# Nanobody variants against a bacterial polyketide cyclase

Target, a bacterial polyketide cyclase: MRLERTVYTPRTPTETFTYLADFTSTNEWDPGTVSTTRTSGDGGVGSTYRNISQFLGRKTELTYTTVILRPDEFIELMGENKTLVAHDQMTITSEGSGSRVDYVAEFEFKGLTKLFAPLLRPAFNKLGDDAQKGMTQALR

Starting nanobody (VHH): QLQLVESGGGLVQAGGSLRLSCTASGSTYRMGWFRQGPGKEREFVAYISSDGGITYYADSVKGRFTISRDNAKNTLYLQMNSLKSEDTAVYYCAANLSPDVPKLVWGKGTRVTVSS

Structure prediction before any mutation:
């Protein structure tokens, strides 16, 4: 399952990167997030987060790790729980005096839950649309 | 407390191969390999899901490195083929204990030196 969304912001690439690289910012921009807490590290590569999200009326928990940071350009995290692995990538490029953010989220389901993944596509699309709107708002 | 011990590092010529191992003192959840080259920040190498079924690799190692795990032995592996001088680094195993204990534990590292 792959979701791609683009967000435009008047903020510079540095300002945009600084905000998004702190994954606790999902508390502000991701309506699907109930809470995101940094559980270890200083925000650099190898830092971990506990994300609790609401999806289809259920709370789900994911454990995230920041795996790649390229300053002002790129952020990548890996998340996991019992049912899936999430692979989140944010590419930041200069756009006029502001920035463009390309957000790619990939979800790979474990075991027999793979069989139900296609049925969840509309819910994932709504999650992606809501996150895009929330990120656009937060980065104004 | 979870402890991780890496082994298998050493000196190897460019184009050669090495296999790293990381033995955990108990059951682990998520596992991965990171590395830190001379004068560089720590960087991601590879990730493997708790059941071993899902893997991800940094672009710089994709196609050359293979991550795997044997949960019965609490051991993580990194097969490194077609080694380049740019792969010279201290390689660190990382894991967390369980979904309820998300903090990563780090090994002490094993040194890999790739000579031209």
């Amino acid at each position: 399952m792959r979701l791609e969304r683009t967000v435009y912001t008047p903020r510079t690439p540095t300002e945009t990167f600084t905000y998004l690289a702190d994954f606790t910012s999902t508390n502000e921009w991701d309506p699907g997030t109930v809470s995101t807490t940094r559980t270890s590290g200083d925000g650099g590569v190898g830092s971990t987060y506990r994300n609790i999200s609401q999806f289809l009326g259920r709370k789900t928990e994911l454990t995230y790790t920041t795996v790649i940071l390229r300053p002002d350009e790129f952020i990548e995290l890996m998340g996991e729980n019992k049912t899936l692995v999430a692979h989140d990538q944010m590419t930041i490029t200069s756009e006029g005096s502001g920035s463009r953010v390309d957000y790619v989220a990939e979800f790979e389901f474990k075991g027999l839950t793979k069989l139900f993944a296609p049925l969840l596509r509309p819910a994932f699309n709504k999650l992606g649309d809501d996150a895009q709107k929330g990120m656009t708002q937060a980065l104004r | 407390q979870l402890q991780l011990v890496e082994s298998g590092g050493g000196l190897v010529q460019a184009g050669g191969s090495l296999r790293l191992s990381c033995t955990a003192s108990g059951s682990t959840y998520r596992m991965g390999w990171f590395r830190q080259g001379p004068g560089k920040e720590r960087e991601f190498v590879a990730y493997i899901s708790s059941d071993g079924g899902i893997t991800y690799y940094a672009d710089s190692v994709k196609g050359r490195f293979t991550i795997s795990r044997d949960n019965a032995k609490n051991t993580l592996y990194l097969q490194m083929n077609s080694l380049k001088s740019e792969d010279t680094a201290v390689y660190y195993c990382a894991a967390n204990l369980s979904p309820d204990v998300p903090k990563l534990v780090w090994g002490k590292g094993t040194r890999v030196t790739v000579s031209s």

The site lies mostly on the target's β-strands. It combines a threonine-rich surface (T39, T48, T63, T65), nonpolar side chains (V45, V67, M78, V85) and polar or charged ones (E76, E80, N81, H87, K110). Numbering runs sequentially along each chain and follows no antibody scheme.

All structures and effects on binding here are computed, not measured. Each mutant makes one replacement in the working design, the best nanobody so far, and is compared with it.

## 1. Y29F

Binder Y29 rests against target E80 and N81 and hydrogen-bonds to the N81 backbone. What happens when phenylalanine takes its place?

Prediction: The modelled interface improves greatly, and Y29F enters the working design. F29 keeps the packing without the hydrogen bond, which suggests that the bond does not repay the cost of taking the hydroxyl out of water.

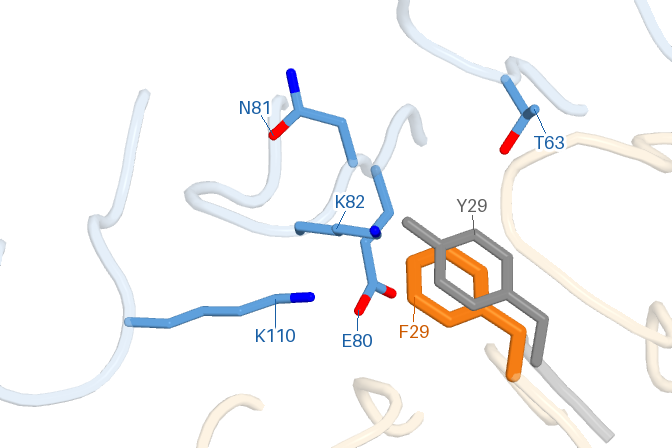
Y29F, with the old side chain in gray, the new in orange, and target residues including E80 and N81 in blue. Dashes in these pictures mark polar contacts in a single prediction; the text goes by what most predictions agree on, which may be fewer bonds.

## 2. Y56V

Binder Y56 lies against target M78 and H87. How does valine fare here?

Prediction: Predicted affinity falls, so Y56 stays. Valine reaches both neighbours but probably covers them less fully than a ring. Elsewhere, binder D100 loses its backbone hydrogen bond to target R50.

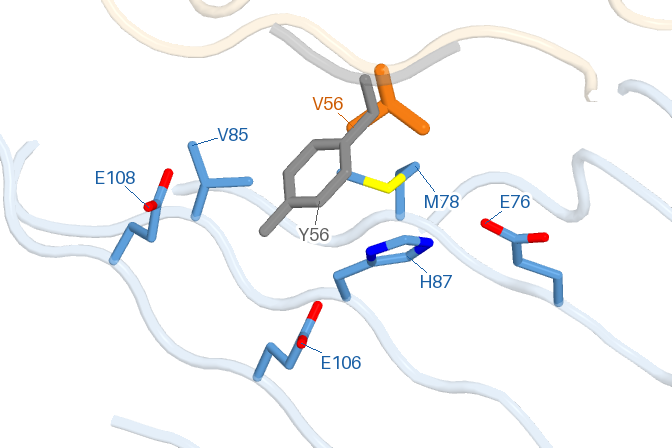
Y56V beside target M78, V85 and H87.

## 3. Y56T

What if threonine replaces the same tyrosine over target M78 and H87?

Prediction: This is a predicted loss, and the mutant is set aside. T56 contacts only M78, and binder R30 loses its hydrogen bond to the target T63 backbone. Like valine, threonine seems too short for this patch.

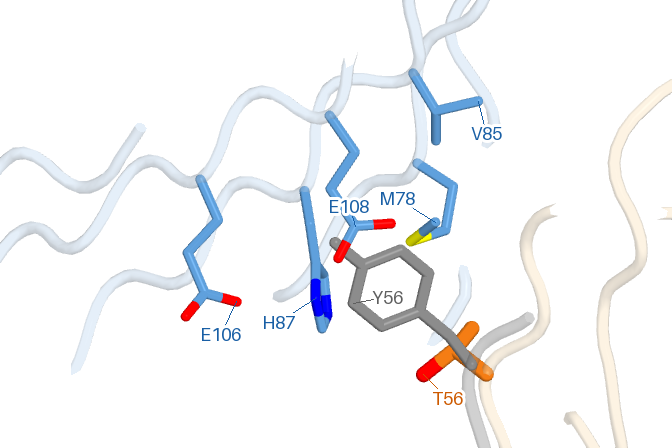
Y56T beside target M78, V85 and H87.

## 4. G53S

Binder G53 has no consistent contact with the target. What does serine do there?

Prediction: The modelled interface holds about level, and glycine is retained. S53 only grazes target K110, probably too lightly to matter, while contacts elsewhere are both gained and lost.

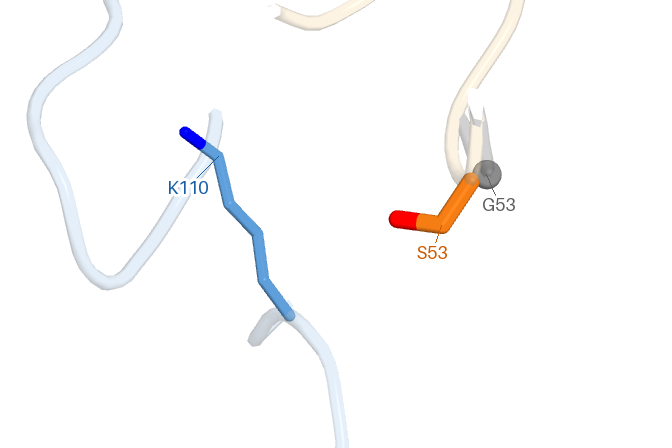
G53S near target K110.

## 5. Y47F

Binder Y47 sits against target M78 and V85 and hydrogen-bonds to E80. What follows from removing its hydroxyl?

Prediction: The modelled interface deteriorates sharply, so Y47 remains. F47 lies against target T65, V67 and M78, with no bond to E80. Binder R30 gains a salt bridge to E80 amid other rearrangements, but these do not compensate. The hydroxyl likely anchors the ring to the target's carboxylate.

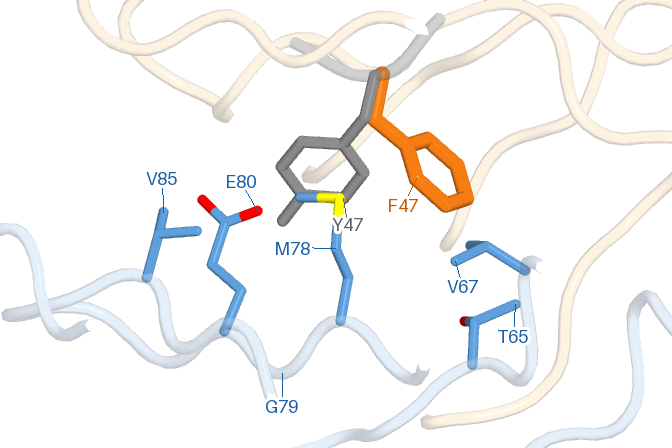
Y47F among target T65, V67, M78 and E80.

## 6. R30V

Binder R30 lies along target T63 and E80, hydrogen-bonding to T65 and the backbones of T63 and M78. How does valine compare?

Prediction: A large predicted loss keeps arginine in place. Of those contacts, V30 retains only the packing against E80. The likely cause is that a short hydrocarbon cannot supply arginine's hydrogen bonds.

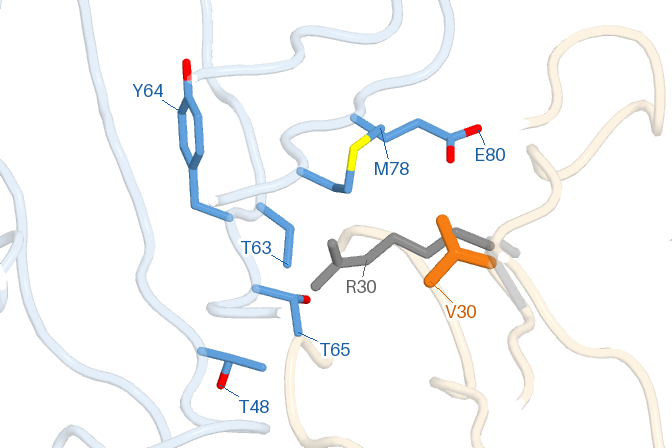
R30V with target T63, T65, M78 and E80.

## 7. D100T

Binder D100 makes a backbone hydrogen bond to target R50 and sits near E61, another negative charge. What is the effect of neutral threonine?

Prediction: Predicted affinity falls, and D100 stays. T100 brushes E61 and lacks the R50 bond, while binder F44 loses contact with target I68. Aspartate may support a loop shape that is worth more than relief from charge repulsion.

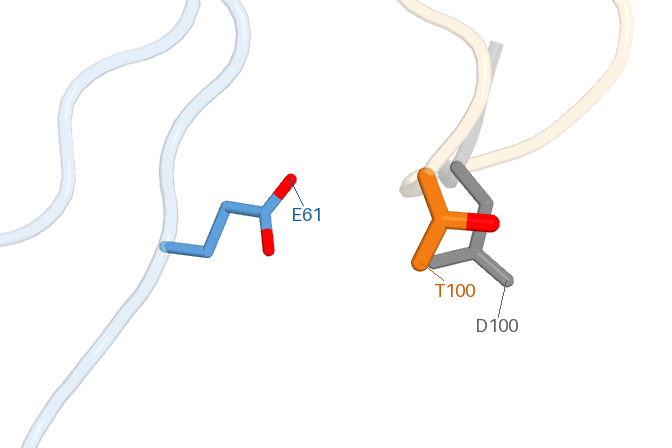
D100T near target E61.

## 8. K103E

Binder K103 leans on target S40. What comes of reversing its charge with glutamate?

Prediction: The result is a predicted gain, and K103E is carried forward. E103 still meets S40, and binder D100 loses its bond to target R50 in this model. These contacts do not explain the gain, though longer-range electrostatics might contribute.

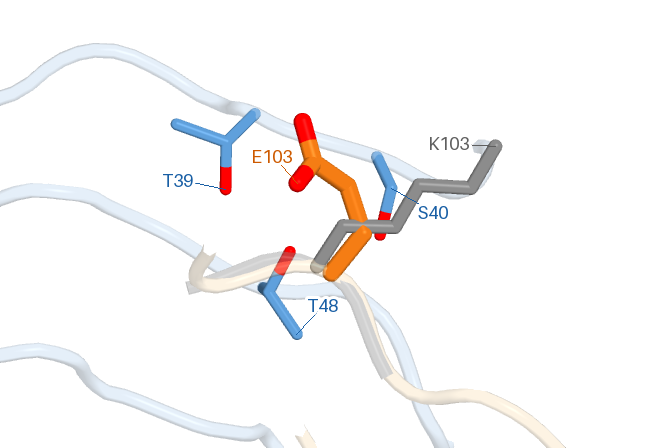
K103E beside target T39, S40 and T48.

## 9. Y56H

Binder Y56 still covers target M78 and H87. How does histidine perform in its place?

Prediction: The modelled interface improves, and Y56H joins the working design. H56 preserves the packing and adds hydrogen bonds to target E76 and H87, while binder P99 gains contact with target K82. Histidine appears to offer the flat ring that valine and threonine lack, together with well-placed polar atoms.

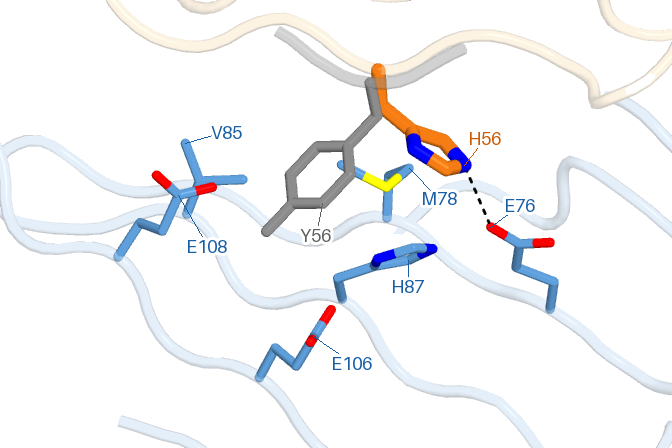
Y56H with target E76, M78 and H87.

## 10. S49T

Binder S49 makes only glancing contact with target E80, V85 and K110. What does threonine's extra methyl group do?

Prediction: Predicted affinity falls steeply, so serine is kept. T49 presses more closely on E80 and K110, and binder R30 loses its bond to the target M78 backbone. The added bulk may disturb the polar network around E80.

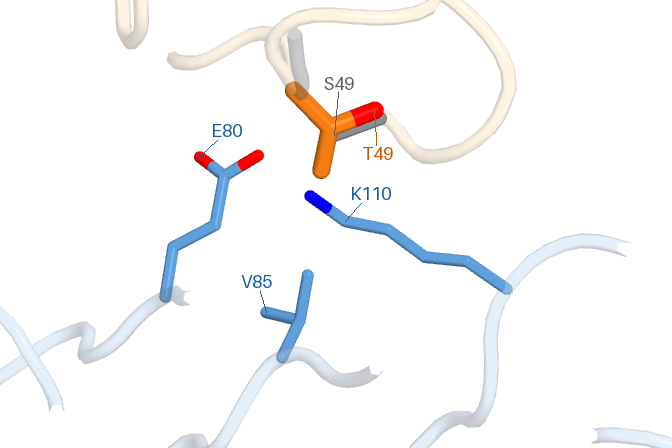
S49T beside target E80, V85 and K110.

## 11. F29H

Binder F29 rests against target E80 and N81. What happens with a histidine ring instead?

Prediction: The predicted loss is large, and F29 stays. H29 only skims E80, and binder R30 loses its bonds to the target backbone. Since tyrosine also ranks below phenylalanine, this position seems to favor a nonpolar ring despite its polar neighbours.

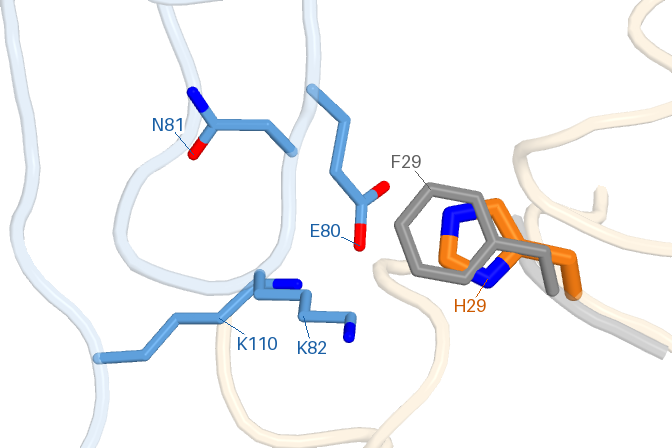
F29H near target E80, N81 and K82.

## 12. I48L

Binder I48 scarcely reaches target E80. How does its isomer leucine compare?

Prediction: Predicted affinity is essentially unchanged, and the working design keeps I48. L48 has no persistent target contact, and binder R30 loses its bond to the target T63 backbone. Position 48 probably contributes little directly.

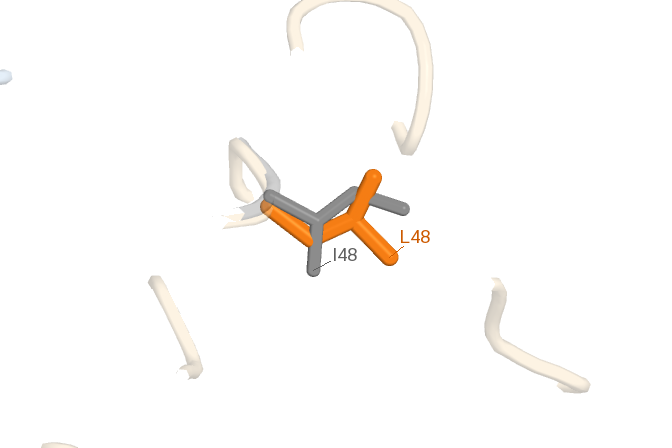
I48L, with no target residue close enough to draw.

## 13. R30Q

Binder R30 hydrogen-bonds to target T65 and the T63 and M78 backbones, and lies against T63 and E80. What does glutamine make of this position?

Prediction: The modelled interface deteriorates markedly, leaving R30 in place. Q30 keeps the T63 and T65 bonds and the E80 contact, but loses the M78 bond and the packing on T63. Polarity alone seems insufficient without arginine's reach or positive charge.

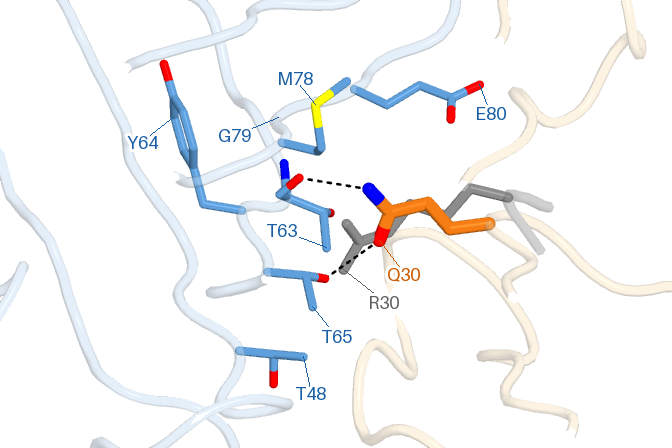
R30Q with target T63, T65, M78 and E80.

## 14. P99N

Binder P99 contacts target K82 and makes a backbone hydrogen bond to T63. What if it becomes asparagine?

Prediction: There is no clear predicted gain or loss, so proline remains. N99 trades those contacts for light touches on target E61, T63, E80 and N81. The contacts alone do not explain why this is tolerated.

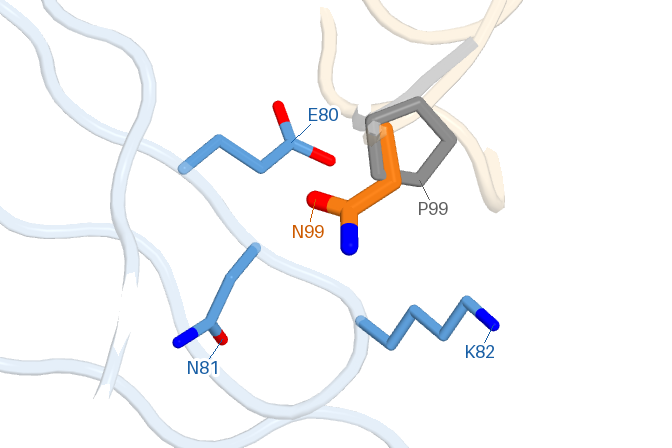
P99N near target E80, N81 and K82.

## 15. R30G

Binder R30 spans target T63, T65, M78 and E80. What happens when glycine leaves the position without a side chain?

Prediction: Predicted affinity falls a long way, and the replacement is dropped. G30 has only a faint contact with E80. As with valine and glutamine, the loss probably reflects the absence of a long, charged hydrogen-bond donor.

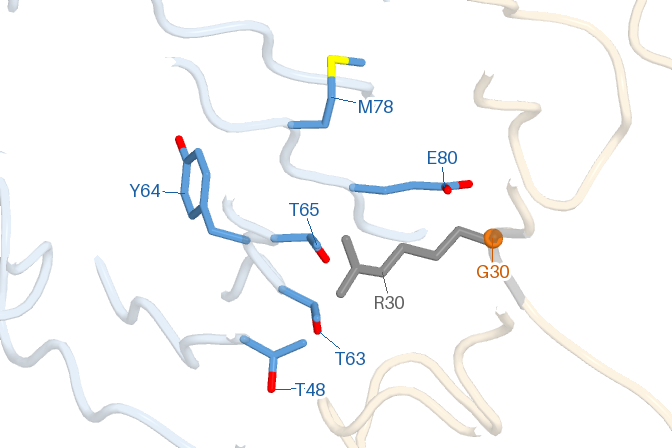
R30G with target T63, T65, M78 and E80.

## What does this target want from a binder?

The best design overall carries Y29F, Y56H and K103E. It shows a large predicted gain over the start, and its interface is modelled with confidence.

Final nanobody: QLQLVESGGGLVQAGGSLRLSCTASGSTFRMGWFRQGPGKEREFVAYISSDGGITHYADSVKGRFTISRDNAKNTLYLQMNSLKSEDTAVYYCAANLSPDVPELVWGKGTRVTVSS

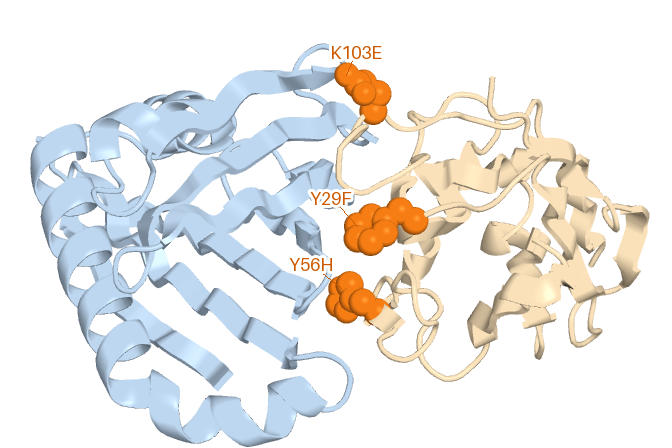
The final complex, with the target in pale blue, the binder in pale orange and the side chains that differ from the start as orange spheres.

The predictions favor a binder organized around target E80 and the neighbouring strands. At binder position 30 they favor arginine, which reaches target T63, T65 and M78. Position 47 does best with tyrosine, whose hydroxyl bonds to E80, whereas position 29 does best with phenylalanine. The value of a hydroxyl thus depends on where it sits.

At binder position 56, the preferred histidine combines packing on target M78 with hydrogen bonds to E76 and H87. Glutamate is favored over lysine at binder position 103, and aspartate over threonine at 100, for less certain reasons. The replacements tried at 48, 53 and 99 make little difference.

The changes to avoid in the binder, according to the predictions, are shorter, neutral residues at 30, polar rings at 29, loss of the hydroxyl at 47, small branched side chains at 56, and threonine's extra bulk at 49.